The surface that this 77-residue minibinder covered on its target, a NUDIX domain-containing protein from Xanthomonadaceae, was a largely hydrophobic stretch of strands bordered by loops rich in charged and polar side chains. All structures and binding outcomes described here were computed, not measured.

Target sequence: MHERVAAHLAAMVPIENERGARLLSIKEIDETAAEVLPVAFSLVIGRHSSGYLLVRNTRRGIWELPGGFIDAGESARQCATRELKEESGQHVANLRWRAALEIEVECGSTARTVYGALYCTDIDTPSNFSGNSEIGAIGFWPESELPVEVSAIDKALLSYYA

Starting binder sequence: FLIDPVDYALYEAQRFAEELKKGAKDPEIKKELEWIEERLDDIKDYIKNNDLNEEESESILRILEEIKEILKEIRAQ

Co-folded model of the target and the binder:
Amino acid sequence: MHERVAAHLAAMVPIENERGARLLSIKEIDETAAEVLPVAFSLVIGRHSSGYLLVRNTRRGIWELPGGFIDAGESARQCATRELKEESGQHVANLRWRAALEIEVECGSTARTVYGALYCTDIDTPSNFSGNSEIGAIGFWPESELPVEVSAIDKALLSYYA
Amino acid sequence: FLIDPVDYALYEAQRFAEELKKGAKDPEIKKELEWIEERLDDIKDYIKNNDLNEEESESILRILEEIKEILKEIRAQ
């Protein structure tokens, strides 16, 4: 299963998002092994019986996985927990490490590698979320019926791990 | 979350400023600061164009000025 899915993803990368960042690879190393990587952000795939959790960024107007940059003194897991709550109102006790993400960013003539932490979780009883200045809506979407505008990297991750 | 090269450069600038306040002298910091220096105009445009509040903007600009001064010091040696 992992080899077949990994080969499919390898044929799809690099996947460029709407701001030019490129997913280069998914490294299925465990969370402890990933501690040697300079992980800068966390992402969460939240699953409910109705579908997968996405949040709609107010400024960009597109749907995204919950996530964000890791704050000072915060672990990637703590970041994932915090961002899930802040951006969607969901509290979970069962975040499961999934993978490290290798992202390339280009600014001018210089490329830089950025690493992300990918977590998965089950959301059995979703909490209501009325929005904030950054996130205007949330939804649970079946993988086969995603909204029209989902960030390209986030969409690929859902497809790979859904 | 959508990873954006300018957002990342801003994140790195804030992180390195915090490390410097703690007295870091890691040689890799010079390489990171030079990368950020190349992005300074992009970061300033980002701040201007993204409706950051006054406190956030001032904090980031102060970090950028500290980085510039540190690089001047390193290069003068």

In the starting model, the binder's N-terminal loop laid F1 and I3 against the strands around target F41, while Y8 and Y11 of its first helix covered target F69. Each candidate made two changes to the baseline, the best design up to that point.

Candidate 1 carried Y8R and N50T and was predicted to bind far worse than the start. Binder Y8 had rested on target F69, V105, R112 and V114, and N50, in a binder loop, had hydrogen-bonded to target R59. The new design could not be placed reliably. An arginine probably suited neither the hydrophobic patch nor the positive charge of target R112, though N50T may have contributed.

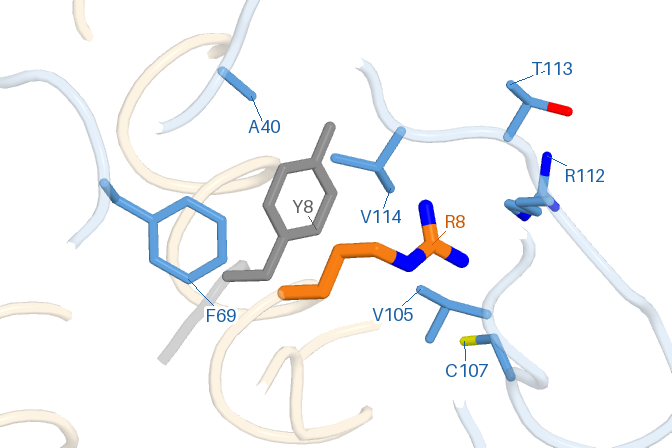
Y8R near target F69, V105, R112 and V114, with the old side chain gray, the new one orange and target residues blue. Each close-up shows one of several predicted models, with close polar atoms joined by dashes; the text follows the consensus of the predictions, so the two can differ.

With L2P and D7E, candidate 2 had about the same predicted affinity and was not kept. Binder L2 had touched target N17, E18, R19 and R60; proline met R60, E64 and S151. The longer binder E7 stayed on target F69 and added a salt bridge to R59, so gains and losses may have cancelled.

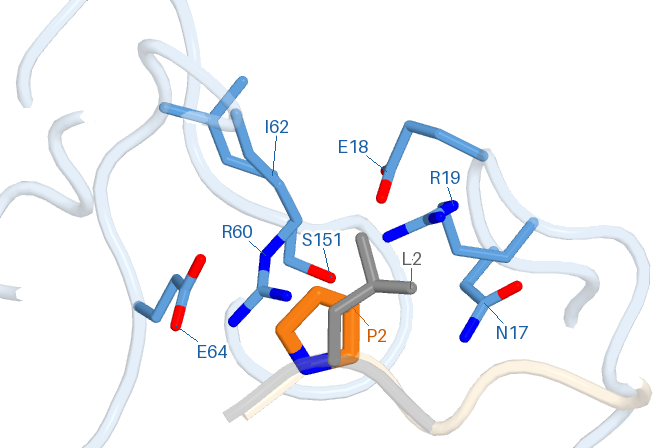
L2P among target N17, R19, R60, E64 and S151.

Candidate 3 combined F1Q with N50V, and predicted affinity was lower. Binder F1 had filled a pocket lined by target F41, L43, G67, G68 and F69. Glutamine kept a backbone hydrogen bond to target L65 but lay against only the glycines, which suggested that the hydrophobic lining needed covering. Binder position 50 also traded target R59 for C107, and the binder shifted.

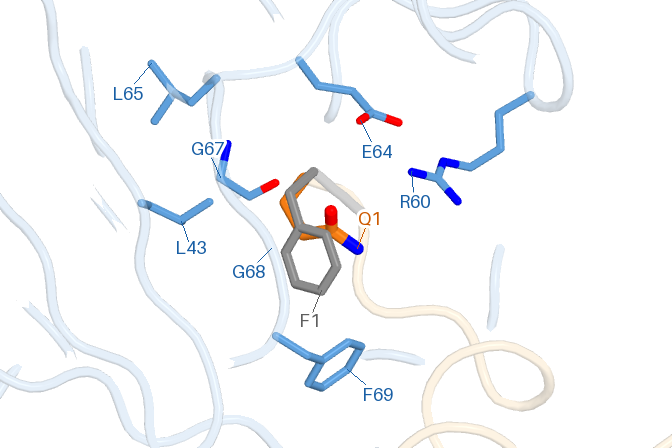
F1Q beside target L43, L65, G67, G68 and F69.

F1L and Y11V gave candidate 4, which was predicted to bind worse. No dependable bound arrangement emerged. Two aromatic rings were gone: binder F1 from its pocket, and Y11, which had covered target A40 and F69 and hydrogen-bonded to the I70 backbone. A smaller hydrophobic side chain was apparently inadequate at one or both positions.

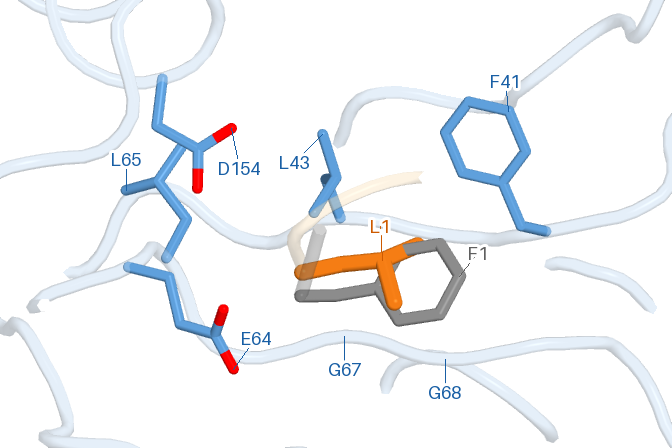
F1L with target F41, L43, G67 and G68.

Candidate 5, with I3V and R39A, left predicted affinity essentially unchanged, and the baseline stood. Binder V3 preserved the backbone hydrogen bond to target N17 and the contact with F41, exchanging V105 and V114 for A21 and I103. On the binder's second helix, A39 still reached target C107, so the long arginine seemed dispensable.

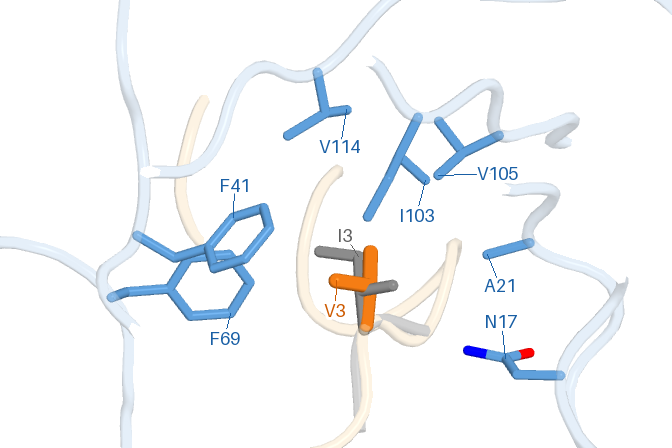
I3V amid target N17, A21, F41, I103 and V105.

Candidate 6 introduced I3A and E38H and had lower predicted affinity. Binder A3 touched only target R19 and A21, giving up F41, V105, V114 and the bond to N17. Binder H38 lost the glutamate's hydrogen bond to target T110. The binder moved and its F1 lost the backbone bond to target L65, perhaps because alanine was too small to anchor the loop.

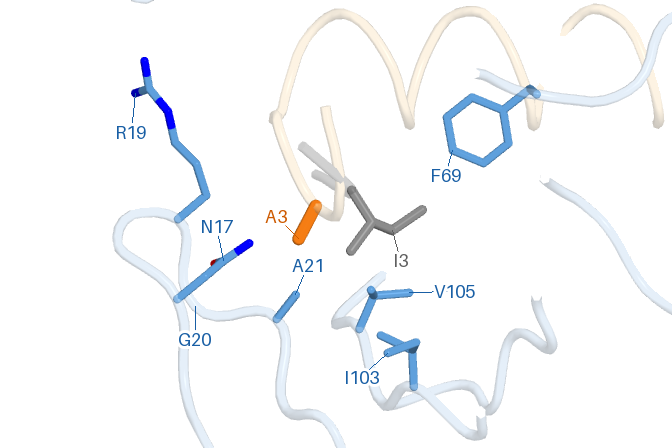
I3A near target N17, R19, A21 and V105.

F1W and D7N, in candidate 7, were predicted to bind about as well as the baseline and were not adopted. Binder W1 retained both backbone hydrogen bonds and the pocket contacts apart from target L43, while binder N7 remained on target F69. The pocket appeared to accept another large aromatic ring.

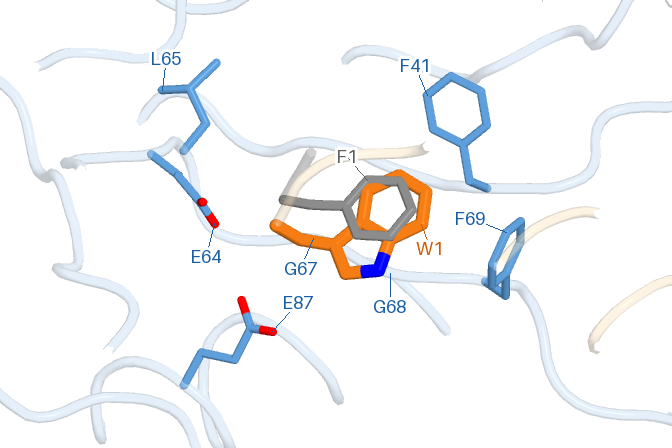
F1W beside target F41, E64, G67, G68 and F69.

Candidate 8 paired F1G with L2Y and was predicted to bind worse. Binder G1 made only backbone hydrogen bonds, to target L65 and G67. Binder Y2 spread over target N17, R19, R60, E64 and S151 and added hydrogen bonds, but these probably could not make up for the vacated pocket.

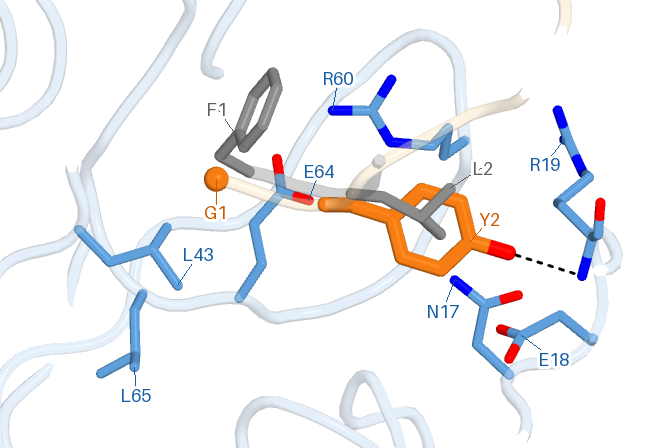
L2Y and F1G with target N17, R19, L43, E64 and L65.

For candidate 9, carrying I3G and Y11H, predicted affinity was lower. Binder G3 merely grazed target R19, A21 and V105, and binder H11 kept target F69 but lost A40 and the bond to I70. As with I3A, the binder slid and its F1 came unbonded from target L65, again suggesting that position 3 held the loop in place.

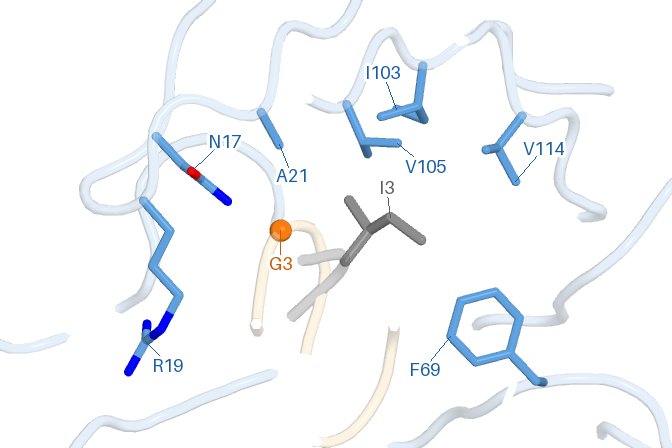
I3G near target R19, A21, V105 and V114.

Candidate 10 brought in R15M and N49E and was predicted to bind better, becoming the baseline. Neither old residue had made a lasting contact. Binder M15, on the first helix, now lay against target A72, while E49, on the second, met target C107 and G108 and hydrogen-bonded to the S109 backbone. Binder Y46 also reached target C107 and R112. The wider footprint plausibly outweighed losses such as the salt bridge from binder E32 to target R112, though neither change could be credited alone.

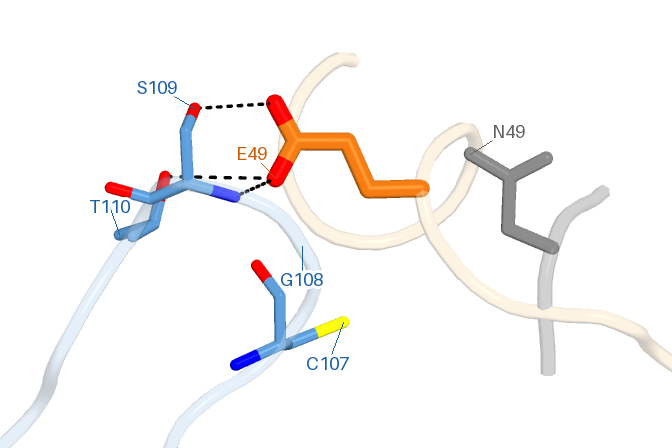
N49E beside target C107, G108 and S109, with the old binder laid onto the new pose.

With I3F and P5G, candidate 11 had higher predicted affinity, and both changes were carried forward. In the baseline, binder I3 had touched target A21, F41 and F69. Phenylalanine gave up A21 and the backbone bond to N17 but spanned target F41, F69, I103, V105 and V114. Binder P5 had leaned on target R19 and V105, whereas glycine only brushed V105, E106 and C107. Binder D7 gained a salt bridge to target R19. The ring probably filled the hydrophobic patch more completely, and a flexible glycine at the start of the helix may have let it settle there.

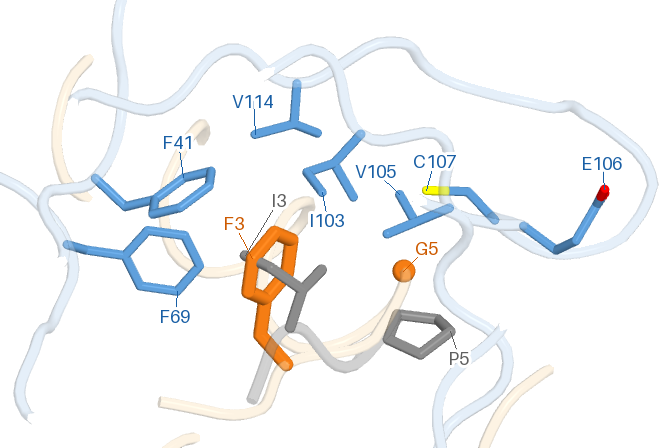
I3F and P5G with target F41, F69, I103, V105 and V114.

Candidate 12, with E18K and N50S, made little difference to predicted affinity and was set aside. Binder K18 touched target A72 more fully than the glutamate had. Binder position 50 now bonded to target R59 through its backbone, which serine could do too.

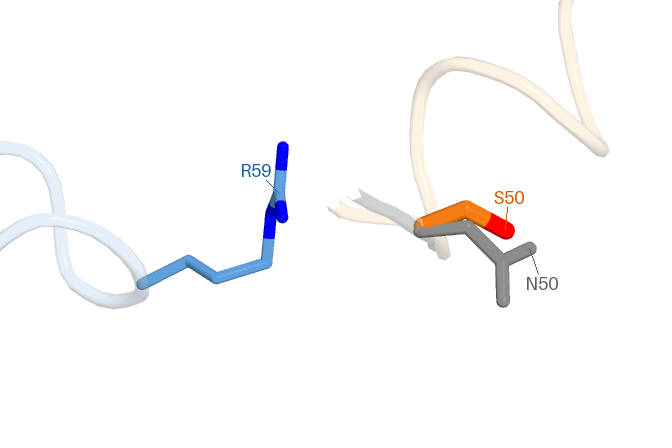
N50S next to target R59.

F1H and K48D produced candidate 13, predicted to bind worse. Binder H1 hydrogen-bonded to target E64, E87 and the G67 backbone but left F41 and F69. Binder D48 lost the lysine's salt bridge to target E134. Either the more polar ring in the pocket or the reversed charge could have been responsible.

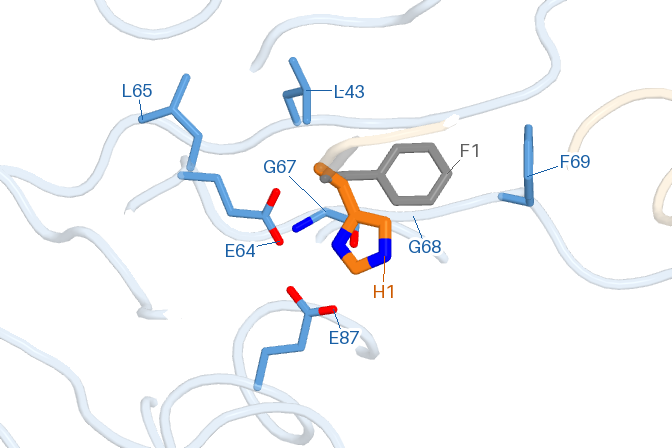
F1H among target E64, G67, G68, F69 and E87.

Candidate 14 carried L2N and W35D; its predicted affinity was higher, and it became the baseline. Binder L2 had sat among mostly polar neighbours, including target N17, R19 and S151. Asparagine hydrogen-bonded to target N17, E64, S151 and D154, and through its backbone to R19. Binder F1 regained its backbone bond to target E64, and binder D51 formed a salt bridge with target R60. Binder position 35 had no stable contact before or after, so the polar match at position 2 was the likelier cause, although it was not tested alone.

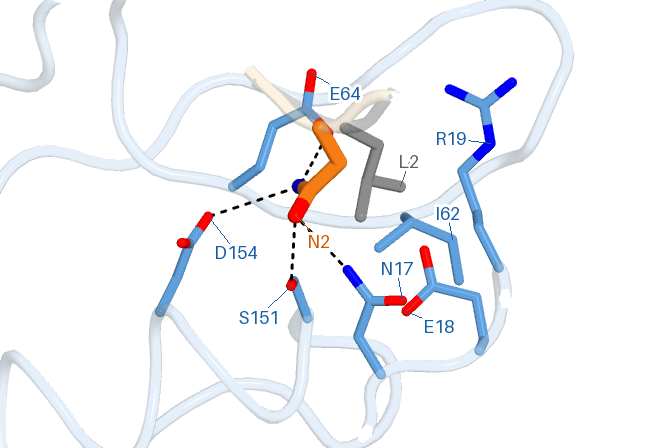
L2N amid target N17, R19, E64, S151 and D154.

In candidate 15, F3V and E18V lowered predicted affinity. Binder V3 still touched target F69, I103 and V105 but no longer reached F41 or V114, and binder V18 made only glancing contact with target A72. The thinner hydrophobic coverage probably explained the drop.

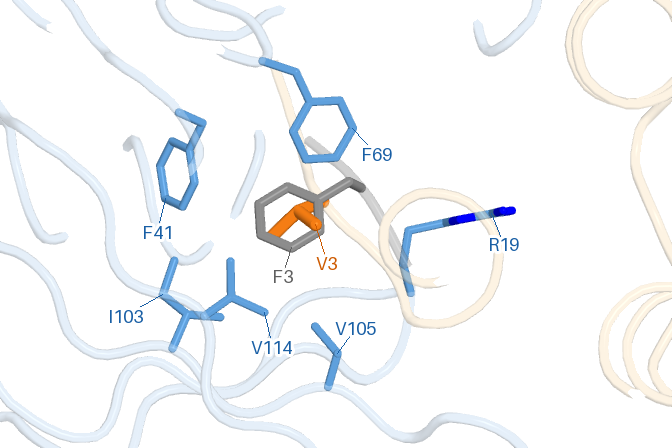
F3V with target F41, F69, I103, V105 and V114.

Candidate 16 joined N2T to Y8W and was level with the baseline in predicted affinity, so neither was retained. Binder T2 kept hydrogen bonds to target R19 and E64 but lost N17, S151 and D154. Binder W8 added target A40 and V105 to the tyrosine's contacts. Either a small polar residue sufficed at position 2, or the larger ring offset a loss there.

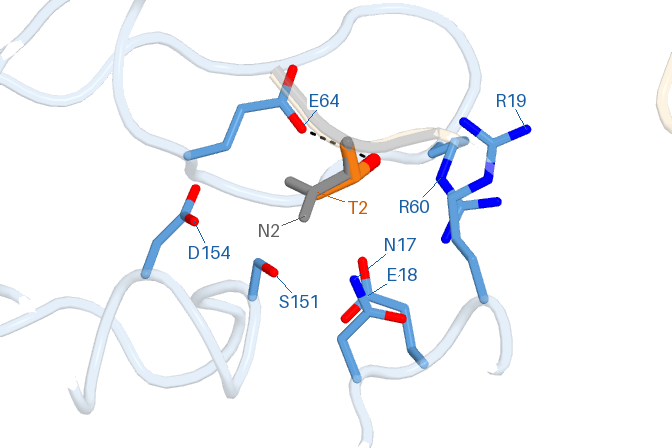
N2T near target N17, R19, E64, S151 and D154.

F3I and G5P restored two starting residues in candidate 17, which was predicted to bind far worse. Binder I3 still covered much of the hydrophobic patch, though not target I103, and binder P5 rested on target V105, E106 and C107. Those contacts hardly explained so large a fall. However, binder N2 lost its bonds to target R19 and D154, and binder D7 swapped target R19 for R60, hinting that positions 3 and 5 together governed how the whole loop sat.

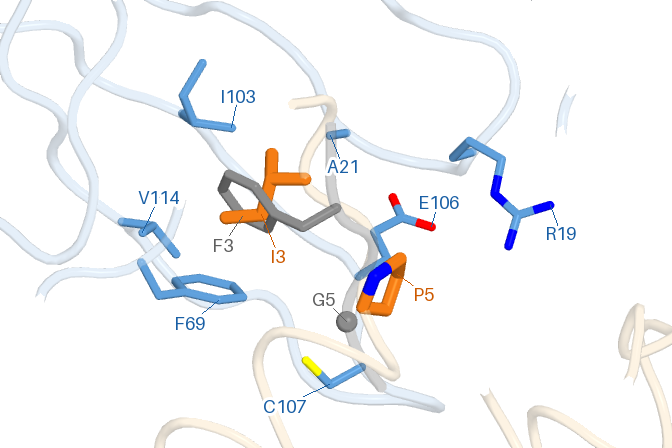
F3I and G5P beside target R19, A21, F69, I103 and C107.

Candidate 18, with F3L and E12D, had lower predicted affinity. Binder D12 preserved the salt bridge to target R112, but binder L3 lost target F41, as valine had in candidate 15. The neighbouring binder N2 also lost its bonds to target E64, S151 and D154 while gaining one to target E18. The ring may therefore have helped position its neighbour as well as fill the patch.

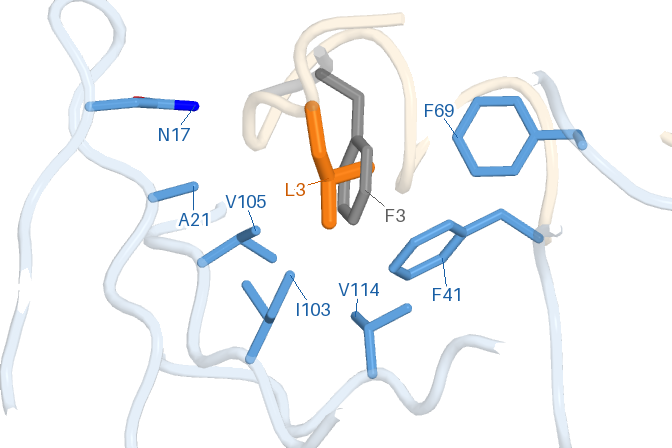
F3L among target N17, F41, F69, I103 and V114.

E12R and E18K, in candidate 19, left predicted affinity about where it was and were not kept. Binder R12 lost the salt bridge to target R112, binder K18 scarcely reached target A72, and binder N2 lost its bond to target D154. These contacts seemed to contribute little.

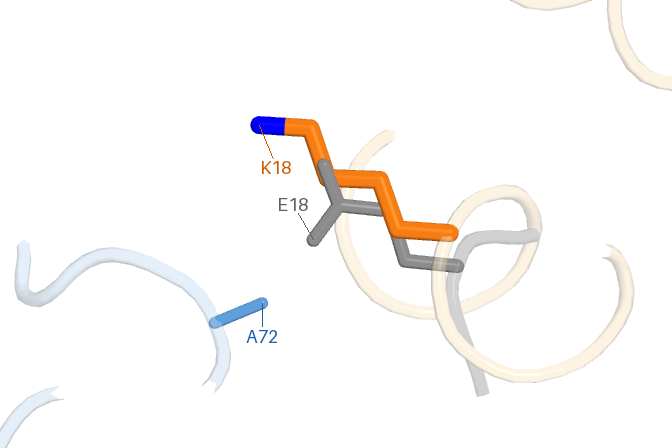
E18K next to target A72.

The best design overall was candidate 14, predicted to bind far better than the start, with a confidently modelled interface. It carried L2N, I3F, P5G, R15M, W35D and N49E.

Final binder sequence: FNFDGVDYALYEAQMFAEELKKGAKDPEIKKELEDIEERLDDIKDYIKENDLNEEESESILRILEEIKEILKEIRAQ

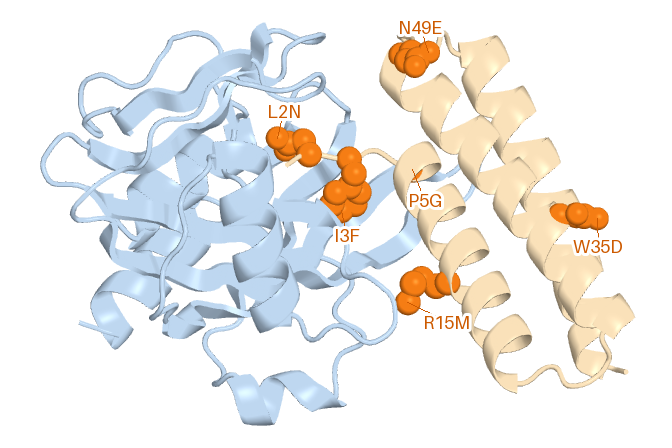
The whole final complex, with the target pale blue, the binder pale orange and side chains that differ from the start as orange spheres.

The predictions favored a binder anchored by its first three residues, although the paired changes left each single-position preference an inference. Position 1 suited a large hydrophobic aromatic, phenylalanine or tryptophan, against target F41, G67, G68 and F69. Position 2 suited a small polar side chain such as asparagine, able to hydrogen-bond around target E64. Position 3 did best as phenylalanine spanning target F41, F69, I103, V105 and V114, accompanied by glycine at binder position 5.

Behind that anchor, the favored designs kept aromatic rings at binder positions 8 and 11 over target F69, and binder K48 near target E134. M15 and E49 helped as a pair, though only M15 still touched the target in the final model. Binder positions 7 and 12 tolerated changes of charge. The predictions argued against small, aliphatic or polar residues at position 1, against shrinking F3, especially alongside proline at position 5, and, less certainly, against arginine at position 8 or aspartate at position 48.